# Side chain by side chain: a minibinder for a bacterial enzyme

The target is 6-carboxy-5,6,7,8-tetrahydropterin synthase from Leptospirillum: MFLISVTATFAASHILPGYPGLCSKLHGHNWTVEVAWSSQGLDPLGMALDFHEAETLLGPLIKELDHSHLNDHPFFRERLPTSEQVAFFLYTRLKEIMSSRTDSTVRLDQVAVTEMAPYKAIYRETSG

The starting design is an 80-residue minibinder: SRAAEFILREVLKYARERGITLDESELRRYIEQIVALEVIPPDKILSTFKSIVDRSKPEEILENIELYLEFVRGIKAQSQ

In silico complex, binder last:
Amino acid sequence: MFLISVTATFAASHILPGYPGLCSKLHGHNWTVEVAWSSQGLDPLGMALDFHEAETLLGPLIKELDHSHLNDHPFFRERLPTSEQVAFFLYTRLKEIMSSRTDSTVRLDQVAVTEMAPYKAIYRETSG
Amino acid sequence: SRAAEFILREVLKYARERGITLDESELRRYIEQIVALEVIPPDKILSTFKSIVDRSKPEEILENIELYLEFVRGIKAQSQ
Repeated sequence: MFLISVTATFAASHILPGYPGLCSKLHGHNWTVEVAWSSQGLDPLGMALDFHEAETLLGPLIKELDHSHLNDHPFFRERLPTSEQVAFFLYTRLKEIMSSRTDSTVRLDQVAVTEMAPYKAIYRETSG
Repeated sequence: SRAAEFILREVLKYARERGITLDESELRRYIEQIVALEVIPPDKILSTFKSIVDRSKPEEILENIELYLEFVRGIKAQSQ
């Protein structure tokens, strides 16, 4: 089993109403996203997932969040944009994108989100 | 600018519809600075300000708008 990961960043602001202290006020961060895929095999060049293909899968989602106020995004109107919820959003959207690619043995493994180091929130499915 | 005046009018209207009065001159200064940075499109600025009105305590709205200006300034600085 191989794990392949790609890291991307985006700049976004958010508000977490009801949280104590400074978290209840607007904050901007450079968010870090790490997406991991799993594969049982390699192609003839010894690769599980082409890095350009991985960037093509992730890039539009990063662009959707970059330079934004997360609370304005439709997904976060009913959910506070915590690191956990951002990880869940990205996982859900990537899972949907991957489901339309039926010619690959590569599967989405997890999404990790860091809004501020060293704190990291990870979403993955538990079913196997 | 025309974009700044439009955003100002719409935000004041949006807040007033929710029973909130904002200091117009202070709000104008923030909007003009954010628009002048040319980092965030005007329609996104307006959408964000409406979200700030919805999600903030009334007395903290202008502070959160100022914090948003600092965030946009941070984006501009990173692009240098």

The site on the target spans strand residues A11 to S13 and G28 to N30, loop residues I15, P17, K25, L26 and H67 to H69, and helical residues N71 and D72. The binder meets it with helices 3 and 4 and a loop.

All structures and shifts in binding here come from a computer model, with nothing measured. Each variant is compared with the parent sequence, the best design so far.

## 1. S47->N + E63->A

Problem: Binder S47, on helix 3, hydrogen-bonds to target D72, while E63, on helix 4, forms a salt bridge with target K25. What happens with asparagine and alanine in their places?

Solution: Predicted binding is about unchanged, and the parent sequence stays. N47 only grazes target D72, and A63 has no lasting contact. New hydrogen bonds, from binder T48 to target D72 and binder E60 to target S24, may offset the losses.

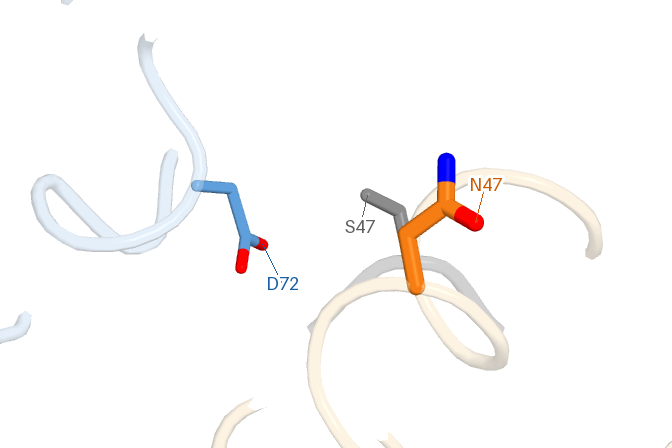
S47->N beside target D72, with the old side chain in gray, the new one in orange and the target in blue. In every panel, a dashed line is a polar contact in that particular model; the discussion ignores those that don't recur across predictions.

## 2. R55->L + F71->Q

Problem: Binder R55, on helix 3, touches target N71 and hydrogen-bonds to the backbone of target F76 and R77. Binder F71, on helix 4, covers target A11, A12, S13 and G28. How do leucine and glutamine compare?

Solution: The calculation strongly disfavors the pair. L55 meets target I15, P17 and N71, but Q71 retains only target G28. Those small strand residues probably suit a broad ring better than a flexible amide, though neither change is tested alone.

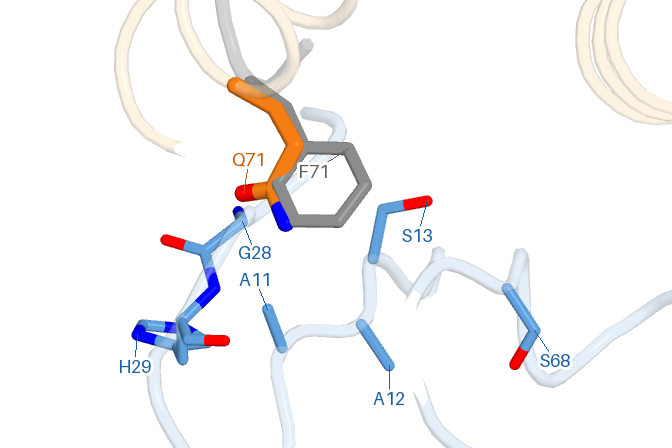
F71->Q against target A11, A12, S13 and G28.

## 3. R55->Q + E63->L

Problem: Glutamine replaces the arginine bonded to the backbone of target F76 and R77, and leucine replaces the glutamate paired with target K25. What does removing both charges do?

Solution: Predicted binding holds about level, so neither change is kept. Q55 touches target P17 and hydrogen-bonds to target N71, while L63 still leans on target K25. Binder S51 gains a hydrogen bond to target D72, and binder I75 leaves target A11. Neither charge appears essential.

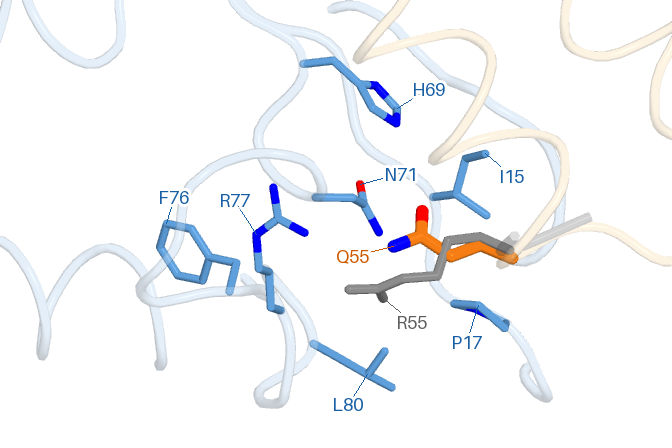
R55->Q among target P17, N71, F76 and R77.

## 4. I40->V + N64->R

Problem: Binder loop residue I40 rests against target H67. N64, on helix 4, touches target L26 and hydrogen-bonds to its backbone. What follows from shortening the first and lengthening the second?

Solution: Predicted binding is greatly reduced, and the model cannot place the binder reliably. Arginine may be too long to reproduce asparagine's close backbone bond, although valine could contribute too.

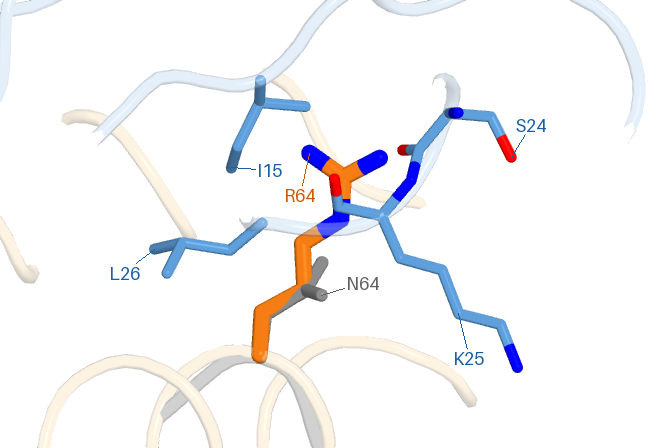
N64->R laid onto the parent sequence's pose, near target I15, K25 and L26.

## 5. E63->K + F71->Q

Problem: The binder's partner for target K25 switches charge, and the ring over target A11 to S13 and G28 becomes glutamine. How does the calculation respond?

Solution: It disfavors the variant heavily and finds no dependable binding arrangement. Lysine could repel target K25, but the change shared with variant 2 points toward the missing ring.

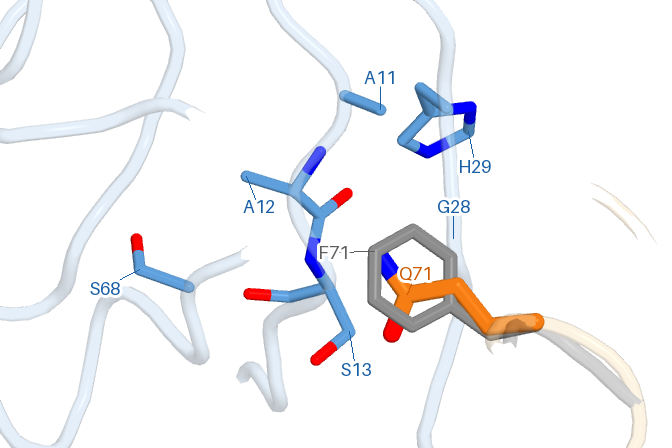
F71->Q overlaid on the parent sequence's pose, by target A11 to S13 and G28.

## 6. Y68->E + I75->L

Problem: On binder helix 4, Y68 lies against target L26, and I75 touches target A11 and H67. What do glutamate and leucine do here?

Solution: Predicted binding is improved, and this variant becomes the parent sequence. E68 keeps the contact with target L26 and adds a hydrogen bond to target S13, while L75 touches only target H67. A carboxylate is a good acceptor for a serine hydroxyl, which may explain the gain, but leucine also suits helices well and could share the credit.

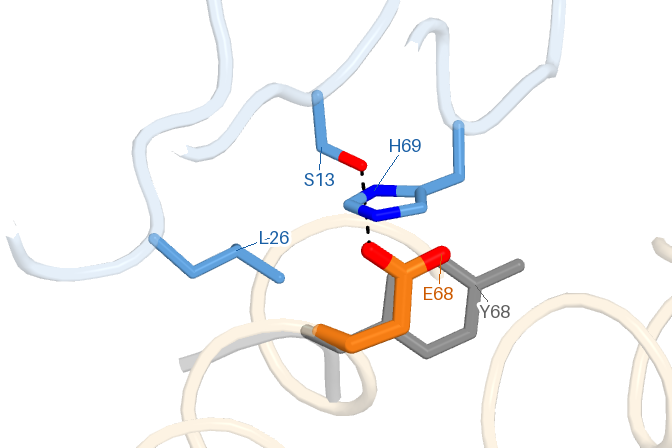
Y68->E with target S13, L26 and H69.

## 7. S47->K + N64->Y

Problem: Binder S47 hydrogen-bonds to target D72, and binder N64 to the backbone of target L26. What is the effect of larger side chains at both positions?

Solution: Predicted binding falls sharply. K47 touches target D72 without a salt bridge, and Y64 meets target I15 instead of L26. Binder E63 and E68 also lose their packing against target K25 and L26, respectively, suggesting that the bulky tyrosine disturbs how helix 4 sits.

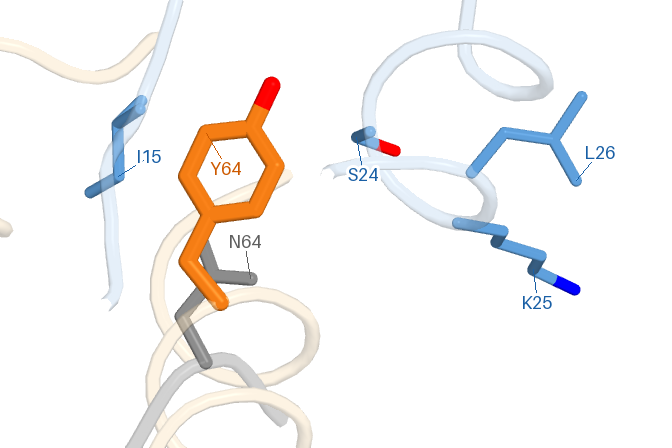
N64->Y near target I15, S24, K25 and L26.

## 8. R55->Y + E68->Y

Problem: Binder R55 now touches target I15 while still bonding to the backbone of target F76 and R77. Binder E68 contacts target S13 and L26. What if both become tyrosine?

Solution: The calculation sees little difference, and the parent sequence stands. Y55 spreads over target I15, P17, N71 and L80 and bonds to the backbone of target R77. Y68 keeps target L26 but loses the bond to S13, so a gain at one position may cancel a loss at the other.

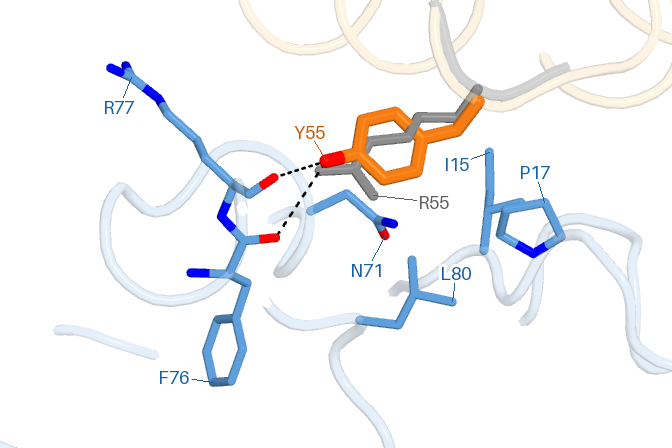
R55->Y among target I15, P17, N71, R77 and L80.

## 9. R55->M + E60->F

Problem: Methionine replaces the arginine that reaches target I15, F76 and R77. Phenylalanine replaces binder E60, on helix 4, which only brushes target S24 and K25. How does this more hydrophobic pair fare?

Solution: It is strongly disfavored, with no trustworthy model of the complex and so no contacts to explain why. Position 55 has accepted other uncharged residues, which casts tentative suspicion on F60.

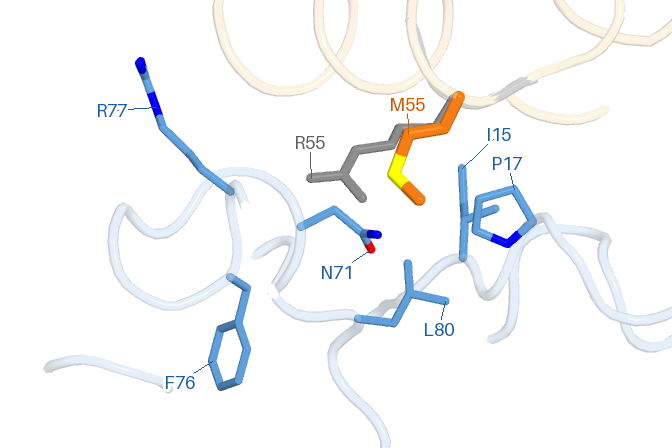
R55->M laid onto the parent sequence's pose, near target I15, P17 and N71.

## 10. E63->Q + F71->S

Problem: The glutamate paired with target K25 becomes a neutral amide, and the phenylalanine on target A11 to S13 and G28 becomes serine. Where does that leave predicted binding?

Solution: It is much reduced, and the binder's placement becomes uncertain. Since variants 1 and 3 tolerate losing the salt bridge, the likelier cause is that serine is too small and polar to cover the target's strands.

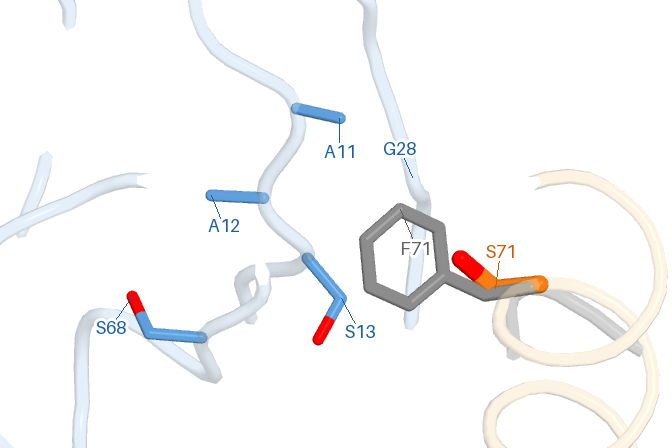
F71->S overlaid on the parent sequence's pose, facing target A11 to S13 and G28.

## 11. T48->Q + E68->L

Problem: Binder T48, on helix 3, sits against target H69, while binder E68 touches target L26 and bonds to S13. What comes of glutamine at 48 and leucine at 68?

Solution: The calculation disfavors this variant by a wide margin. Q48 touches target H69 and D72, L68 keeps only target L26, and binder I40 leaves target H67. Variant 8 also loses the bond to target S13 without such a drop, so the longer residue at 48 may be involved.

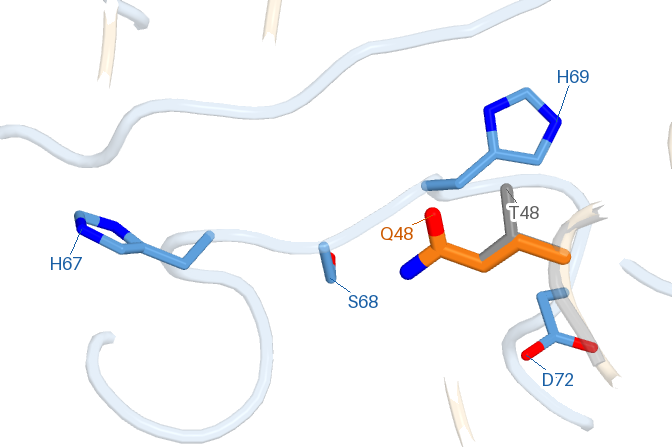
T48->Q beside target H67, S68, H69 and D72.

## 12. S47->M + R55->L

Problem: Binder S47 hydrogen-bonds to target D72, and binder R55 touches target I15 and bonds to the backbone of F76 and R77. What happens when both turn nonpolar?

Solution: The calculation favors the pair, and both changes enter the parent sequence. M47 lies against target D72, which gains a hydrogen bond from binder T48. L55 nestles against target I15, P17 and N71, a partly hydrophobic patch that plausibly suits leucine. Neither change is isolated, but the result suggests that F71->Q is the main liability in variant 2.

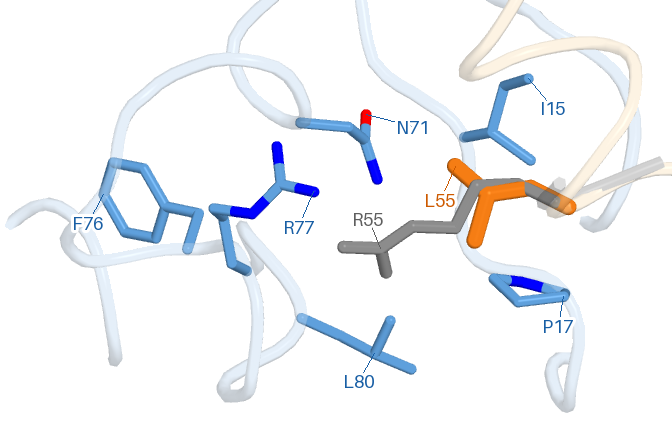
R55->L among target I15, P17 and N71.

## 13. N64->I + Q78->T

Problem: Binder N64 bonds to the backbone of target L26, and Q78, late in helix 4, skims target N30. How do two beta-branched replacements perform?

Solution: Predicted binding drops steeply, and no reliable complex emerges. Isoleucine's side chain cannot hydrogen-bond, which probably matters more than altering the marginal contact at 78.

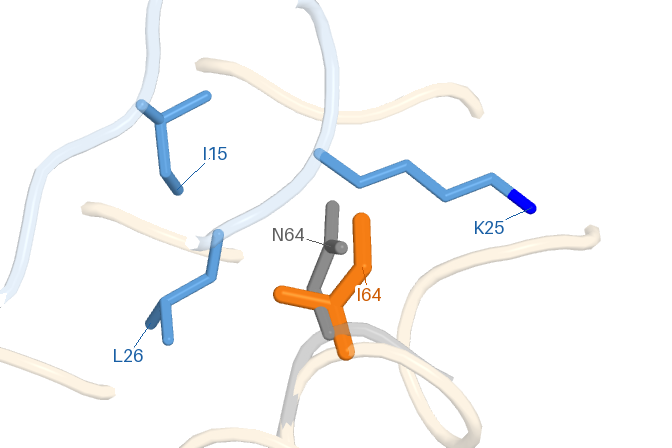
N64->I near target I15, K25 and L26.

## 14. N64->D + E68->I

Problem: Binder N64 and E68 both touch target L26, bonding to its backbone and to target S13, respectively. What do aspartate and isoleucine make of these spots?

Solution: The variant is heavily disfavored, leaving the binding geometry unresolved. Aspartate matches asparagine's size but lacks its hydrogen-bond donor, which the target backbone may need. Losing glutamate at 68 could add to the cost.

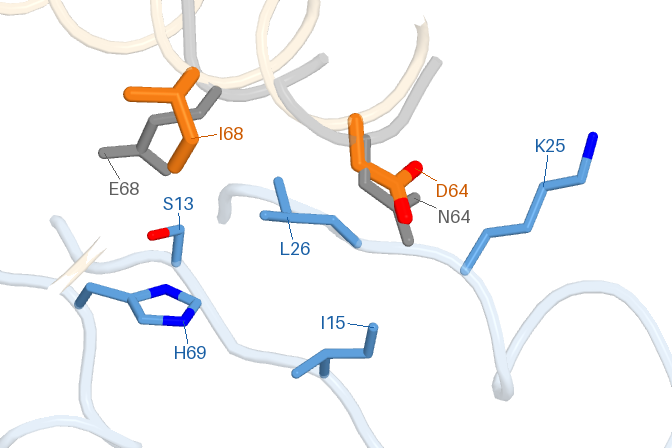
N64->D + E68->I with target S13, K25 and L26.

## 15. T48->R + L55->V

Problem: Binder T48 touches target H69 and bonds to target D72 through both side chain and backbone. Binder L55 contacts target I15, P17 and N71. What if the first grows and the second shrinks?

Solution: A large reduction in predicted binding follows. R48 bonds to the backbone of target H67 and touches S68 and H69, while V55 reaches only target I15. Binder positions 47, 48 and 51 lose their earlier interactions with target D72, and binder I40 leaves target H67. The new contacts apparently cannot make up for this rearrangement.

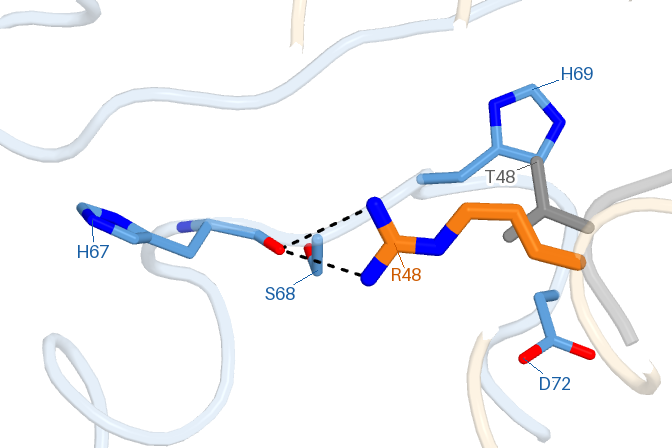
T48->R beside target H67, S68, H69 and D72.

## 16. N64->R + L67->I

Problem: Binder N64 and L67, both on helix 4, press against target L26, with N64 also bonding to its backbone. How do arginine and isoleucine compare?

Solution: Predicted binding is far weaker, and the model settles on no convincing placement. The arginine shared with variant 4 is the likelier cause, although isoleucine may also fit differently.

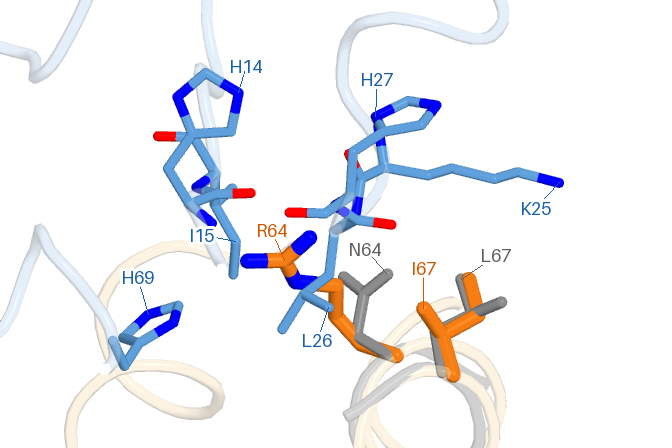
N64->R + L67->I laid onto the parent sequence's pose, around target I15, K25 and L26.

## What this target wants from a binder

The best design is variant 12: SRAAEFILREVLKYARERGITLDESELRRYIEQIVALEVIPPDKILMTFKSIVDLSKPEEILENIELELEFVRGLKAQSQ

It carries S47->M + R55->L + Y68->E + I75->L. Its predicted binding is greatly improved over the start, and its interface is modelled with confidence.

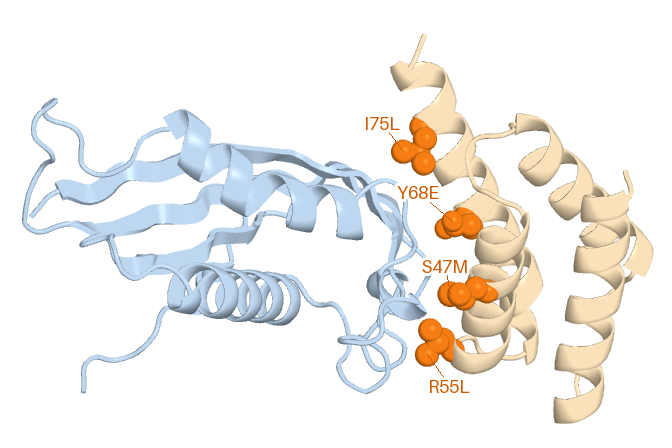
The final complex, with the target in pale blue, the binder in pale orange and side chains that differ from the start as orange spheres.

On helix 4, the predictions favor asparagine at 64, bonded to the backbone of target L26, and phenylalanine at 71, covering the target's small strand residues. Every variant replacing either is strongly disfavored, though always alongside a second change. Binder I52, L67 and E68 surround target L26, and the favored pairing of E68 with L75 reaches target S13 and H67.

On helix 3, they favor methionine at 47 together with leucine at 55, which faces target I15 and P17. The small hydroxyl-bearing residues T48 and S51 supply hydrogen bonds to target D72. Position 55 is fairly permissive, and the salt bridge from binder E63 to target K25 appears optional.

The predictions argue against small or polar replacements at 71, and against bulky, nonpolar or acidic ones at 64. Long side chains at 48 also look risky: both variants carrying one are strongly disfavored and lose the contact between binder I40 and target H67.